# Design review: a minibinder for a 3-dehydroquinate synthase C-terminal domain

The surface covered by this binder is mostly helical, with a strip of isoleucines and alanines bordered by charged side chains and, at one end, the target's N-terminal loop. It belongs to a 3-dehydroquinate synthase C-terminal domain-containing protein from the Parcubacteria group. The binder has 73 residues and meets it with four helices and adjoining loops.

Target sequence: MGSLSSEQVVDGLGEILKAGLIKDPSILSLLKKEKISTLIKSKHLESLIKKAIQVKAYYIDQDFKDTGVRQILNFGHTIGHALELKYKISHGRAVLIGMLQELKLAETLGKTLPIIRRDLISLIENLGIKIDRKLTPDVKTLLHDKKLAGKYIALPIIMRPGKAKLLKLNFKEVVKALKTLRL

Starting binder: MSLFSSDSEESRVSSLISAMKELMSQATTPEDLKAFLLSHPNFRRALLSDPDWKDVLRRLFGDDFLSSSDDDD

All structures and outcomes here are computed rather than measured, with each effect drawn from a comparison of predicted interfaces. Every mutant is made from, and judged against, the best design so far, called the parent. Edits always refer to the binder.

## Helix 1 and the binder's N-terminal loop

L23E puts a carboxylate in helix 1, where binder Leu23 rests against target Ile16, Ala52 and Ile53. Bottom line on L23E: much poorer predicted binding, so the parent stays. The mutant cannot be placed on the target with confidence. The likely cause is that a charge loses its water on entering this nonpolar pocket and gets little in return.

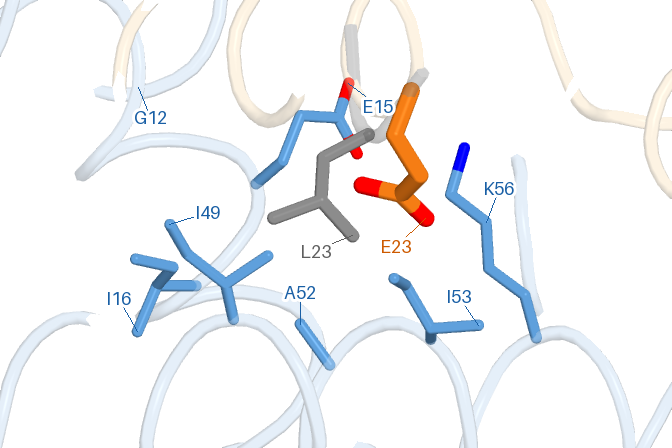
L23E, with the old side chain in gray, the new one in orange and target residues, including Ile16, Ala52 and Ile53, in blue. Throughout, dashed lines are the polar contacts of just the one model drawn; some don't hold up in repeat predictions, and the text doesn't count them.

M24L branches the next side chain along, binder Met24, which lies against target Asp11 and His91. By the model's reckoning, the M24L mutant is a weaker binder than the parent, and it is dropped. Leucine instead meets target Glu15 and Lys56, with a backbone hydrogen bond to the lysine. Methionine's longer, more flexible chain may be needed to reach the original partners.

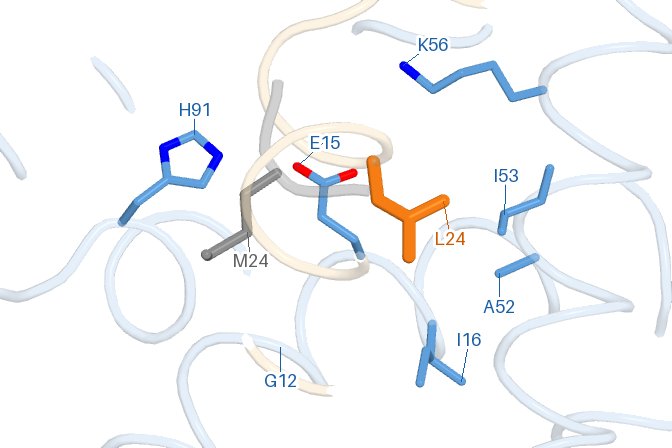
M24L among target Glu15, Lys56 and His91.

L3E replaces binder Leu3, a loop residue touching target Glu46 and Lys50. L3E vs. the parent: predicted to be equivalent, and not adopted. The glutamate finds no lasting partner and the pose shifts. Binder Met24 gains target Ala52, while binder Thr28 takes over from binder Ala27 in hydrogen bonding to target Lys56. Either the leucine contributes little or these adjustments offset its loss.

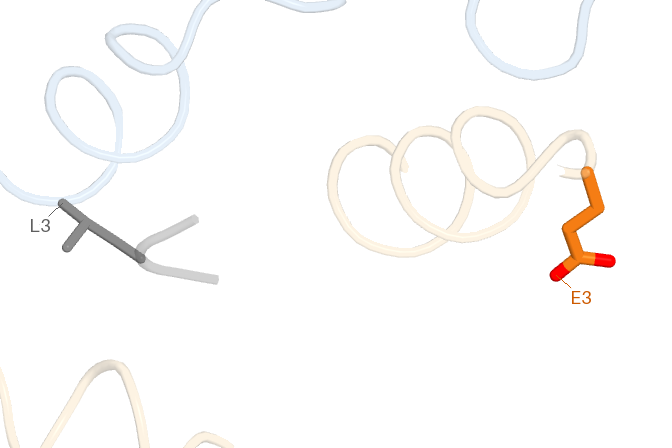
L3E, with the old binder laid onto the new pose.

R12L removes the charge of binder Arg12, which forms a salt bridge from helix 1 to target Glu46. Bottom line on R12L: far poorer binding is predicted, and arginine stays. No reliable pose emerges. Leucine cannot pair with a carboxylate, which suggests that the salt bridge helps locate this end of the helix.

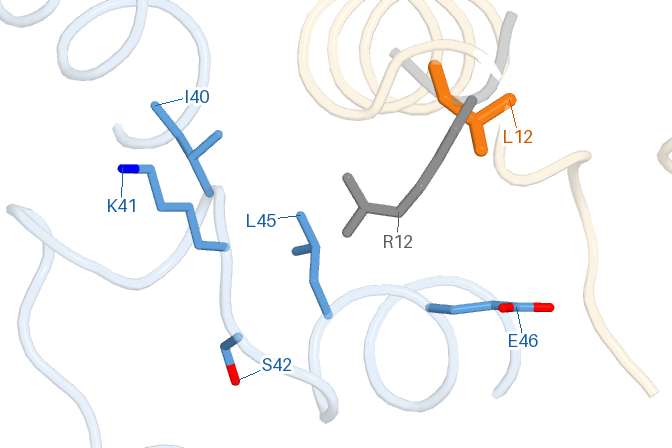
R12L near target Leu45 and Glu46.

## The loop over target Ile60 and Arg70

T29W places a large aromatic ring at binder Thr29, a loop residue that only grazes target Ile60 and Arg70. By the model's reckoning, this mutant binds more weakly than the parent, so it is set aside. Its placement is too uncertain for contacts to explain the result, though the loop may lack room for an indole.

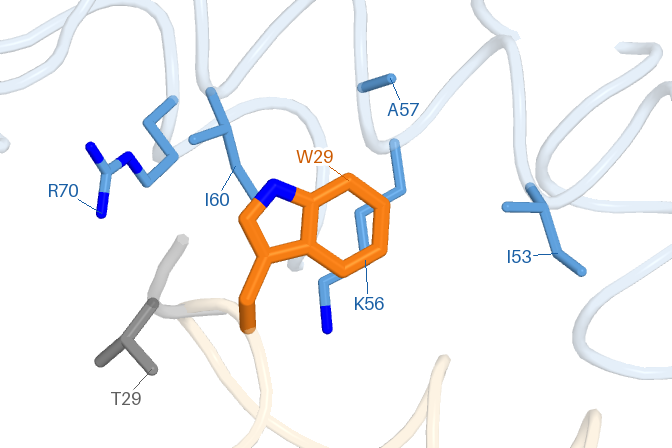
T29W beside target Lys56, Ile60 and Arg70.

T28S takes a methyl group from binder Thr28, which sits against target Ile60 and Leu73 and hydrogen bonds through its backbone to target Arg70. T28S vs. the parent: weaker in the prediction, so threonine remains. Serine keeps target Ile60 and Arg70 and adds a hydrogen bond to target Lys56, whose backbone partner on the binder switches from Ala27 to Gln26. Contact with target Leu73 disappears, so the methyl's packing is probably worth more than the added polar contact.

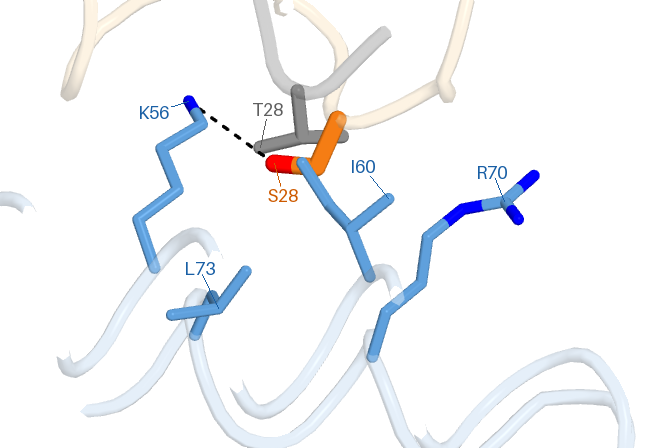
T28S with target Lys56, Ile60, Arg70 and Leu73.

## The helical face from target Ile49 to Ile60

M20L changes the shape of binder Met20, which extends from helix 1 to target Val9, Gly12 and Ile49. Bottom line on M20L: much poorer modelled binding, and the edit is discarded. The mutant has no dependable pose. Since both residues are hydrophobic, shape is the likely issue: an unbranched chain may slip into the space over the target's glycine where a forked one cannot.

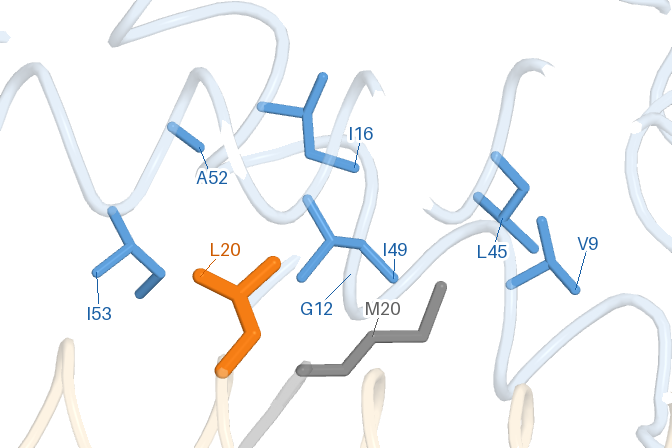
M20L among target Val9, Gly12, Leu45 and Ile49.

F43V shrinks binder Phe43 in helix 3, whose ring covers target Lys50 and Ile53. By the model's reckoning, the F43V mutant is a weaker binder than the parent, which keeps its phenylalanine. Valine only brushes target Ile53 and misses the lysine, so it appears too short to bridge the gap between the helices.

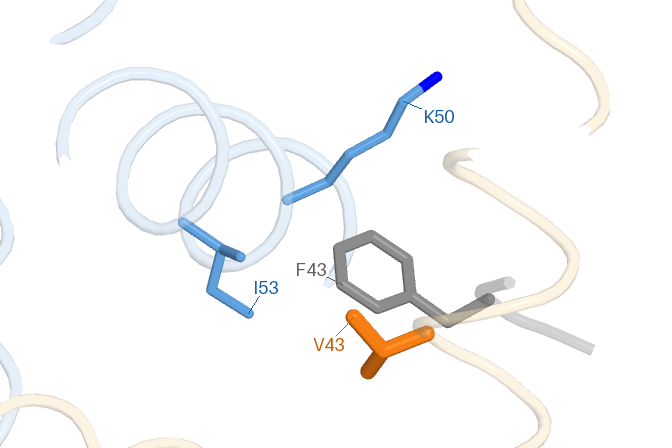
F43V opposite target Lys50 and Ile53.

L16W enlarges binder Leu16, a helix 1 residue in contact with target Glu46. L16W vs. the parent: computed to be weaker, and not carried forward. Tryptophan retains that contact and adds target Ile49. Binder Val13 and Phe43 gain target Ile40 and Ile49 respectively, but binder Ile17 loses target Leu4. Despite the added packing, the ring may disturb how helix 1 sits against the target's N-terminus.

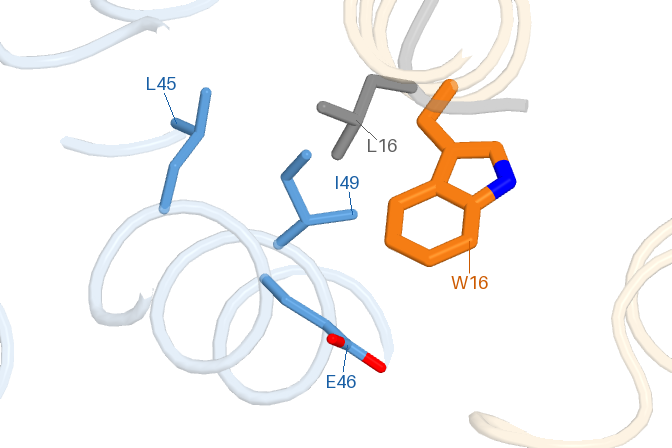
L16W beside target Leu45, Glu46 and Ile49.

W53M substitutes a flexible chain for binder Trp53, which lies on target Gln54 and Ala57 from helix 4. Bottom line on W53M: improved predicted binding, and this mutant becomes the parent. Methionine touches the same partners. Elsewhere, binder Met24 reaches target Ala52, binder Phe43 reaches target Ile49, and binder Thr28 replaces binder Ala27 in bonding to target Lys56. A slimmer residue may let the binder settle better, although each of these changes also appears in a mutant that brings no gain.

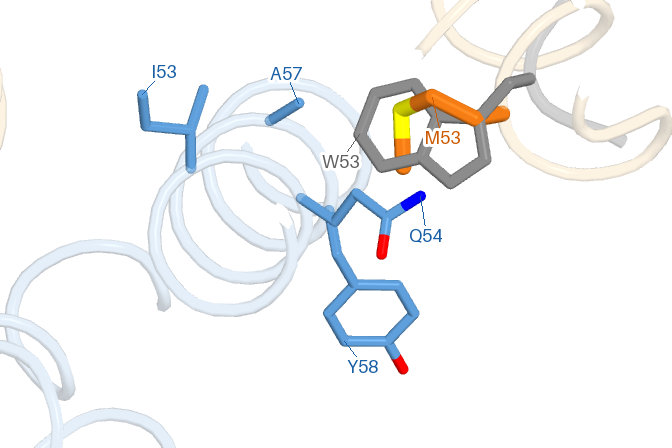
W53M near target Gln54, Ala57 and Tyr58.

L33E introduces a charge at binder Leu33, which faces target Ala57 and Ile60 from helix 2. By the model's reckoning, this mutant binds far more weakly than the parent, and it is rejected. Glutamate forms a salt bridge with target Lys56 and still touches target Ile60. However, binder Thr28 loses its bond to that lysine, and nearby packing rearranges, with binder Phe36 and Phe43 leaving target Ile53 and Ile49 respectively. The ion pair probably cannot repay the cost of burying a carboxylate and unsettling its neighbors.

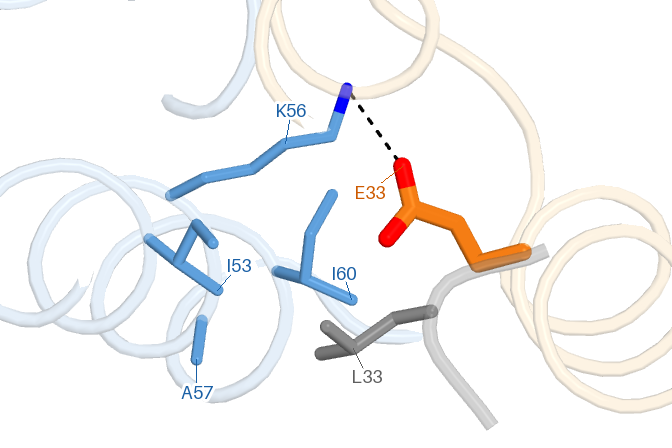
L33E with target Lys56, Ala57 and Ile60.

## The flanks: the target's N-terminus and its Phe64 patch

V13Q gives helix 1 a longer, polar side chain in place of binder Val13, which touches target Leu4 and Leu45. V13Q vs. the parent: predicted to be stronger, so it joins W53M in the new parent. Glutamine lies along target Ser3 and hydrogen bonds to the backbone of target Leu4. The pose shifts, bringing binder Ser2 and the backbone of binder Leu3 into hydrogen bonds with target Glu46, while binder Leu16, Met20 and Lys21 give up some packing. The amide plausibly helps by satisfying exposed loop backbone, though the shift may contribute too.

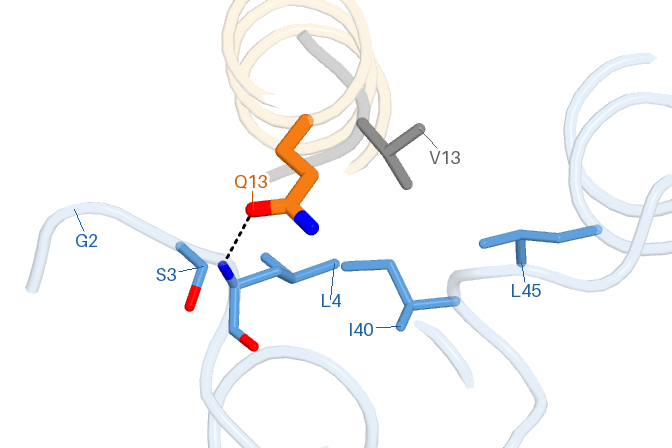
V13Q beside target Ser3, Leu4 and Leu45.

S18E adds a negative charge at binder Ser18, a helix 1 position with no persistent target contact. Bottom line on S18E: improved binding in the model, and the parent now carries V13Q/S18E/W53M. Glutamate has no steady partner on the target either, so contacts do not explain the gain. Its greater helix propensity is one possibility.

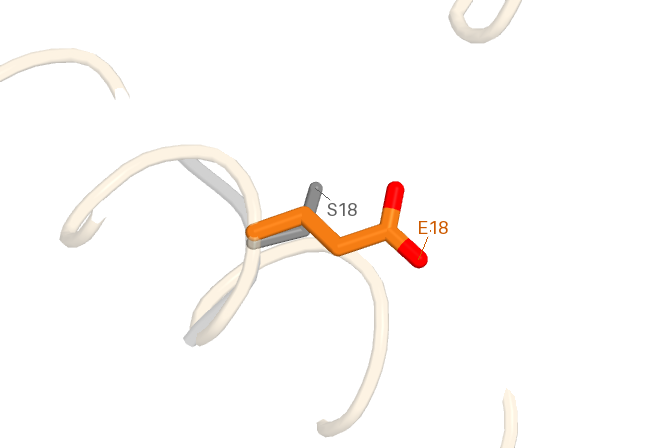
The S18E edit on the binder.

S14Q lengthens binder Ser14, which makes only glancing contact with target Gly2. By the model's reckoning, the S14Q mutant is about as good a binder as the parent, which is retained. Glutamine reaches target Met1, but a chain terminus is often mobile and may offer little to hold.

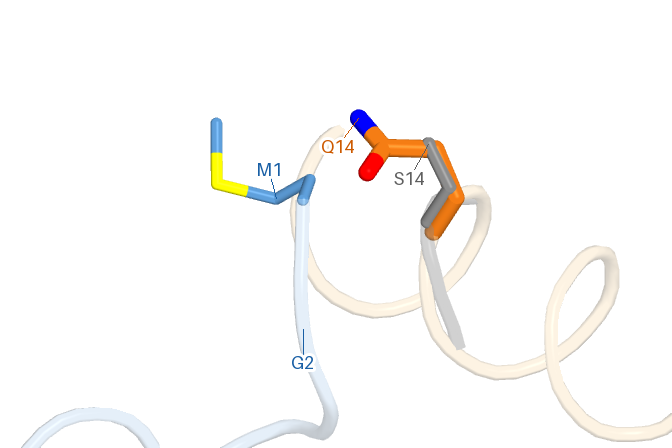
S14Q near target Met1 and Gly2.

On the opposite flank, L60M alters binder Leu60 in helix 4, which nestles against target Ile60, Asp61 and Phe64. L60M vs. the parent: far weaker by prediction, so leucine stays. Methionine trades target Phe64 for target Ala57, and the pose shifts. Helix 1 picks up contacts, including a hydrogen bond from binder Ser14 to target Gln8, but binder Ser2 and Leu3 let go of target Glu46. Leucine's fit against the aromatic ring may help orient the whole binder.

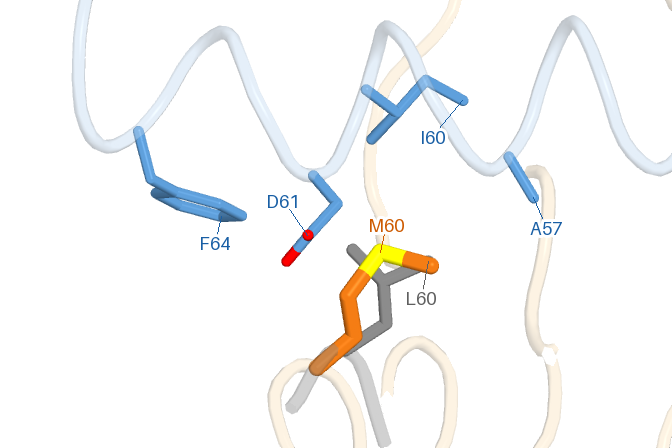
L60M among target Ala57, Ile60, Asp61 and Phe64.

Q13T shortens binder Gln13, which contacts target Ser3 and bonds to the backbone of target Leu4. Bottom line on Q13T: poorer expected binding, and glutamine is kept. Threonine touches target Leu4 and Leu45, as the similarly shaped valine does, and lacks the backbone bond. Binder Leu23 also loses target Ile16. Taken together, the three residues tried here suggest that a polar group helps only if it can reach the loop backbone.

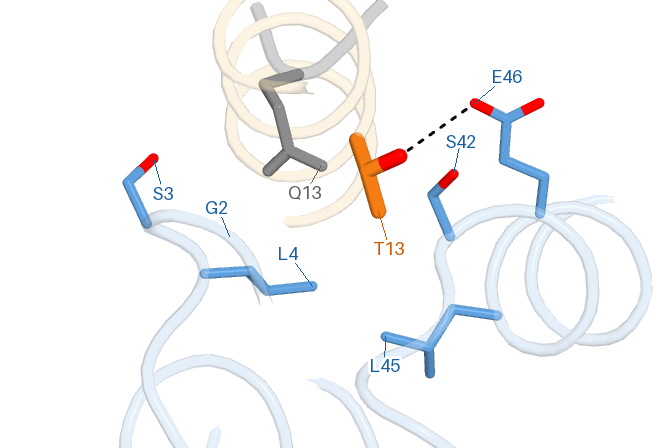
Q13T beside target Ser3, Leu4 and Leu45.

## The interface as a whole

The best design is V13Q/S18E/W53M. It is predicted to bind far better than the starting binder, and its interface is modelled with confidence.

Final binder: MSLFSSDSEESRQSSLIEAMKELMSQATTPEDLKAFLLSHPNFRRALLSDPDMKDVLRRLFGDDFLSSSDDDD

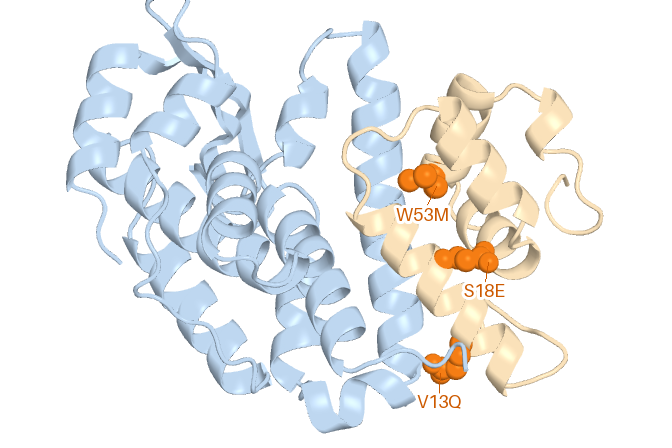
The final complex, with the target in pale blue, the binder in pale orange and the V13Q/S18E/W53M side chains as orange spheres.

The predictions favor a hydrophobic center with closely matched shapes. That means binder Met20 over target Gly12 and Ile49, binder Leu23 among target Ile16, Ala52 and Ile53, and binder Leu33 on target Ala57. They also favor the reach of binder Met24 toward target His91, the ring of binder Phe43 across target Lys50 and Ile53, and binder Leu60 against target Phe64. At binder position 53, methionine is preferred to tryptophan.

Around that center, the favored polar residues are binder Arg12 paired with target Glu46, binder Gln13 reaching the backbone of target Leu4, and binder Thr28 beside target Lys56, Ile60 and Arg70. Glutamate is favored at binder position 18 without any steady contact. The modelled salt bridges from binder Glu22 to target Lys56 and from binder Arg59 to target Asp61 remain untested, while binder positions 3 and 14 tolerate the edits tried.

The predictions argue against carboxylates at binder positions 23 and 33, tryptophan at 16 and 29, smaller side chains at 13, 28 and 43, and losing the charge at 12. They also argue against treating leucine and methionine as interchangeable, since that swap weakens predicted binding at binder positions 20, 24 and 60.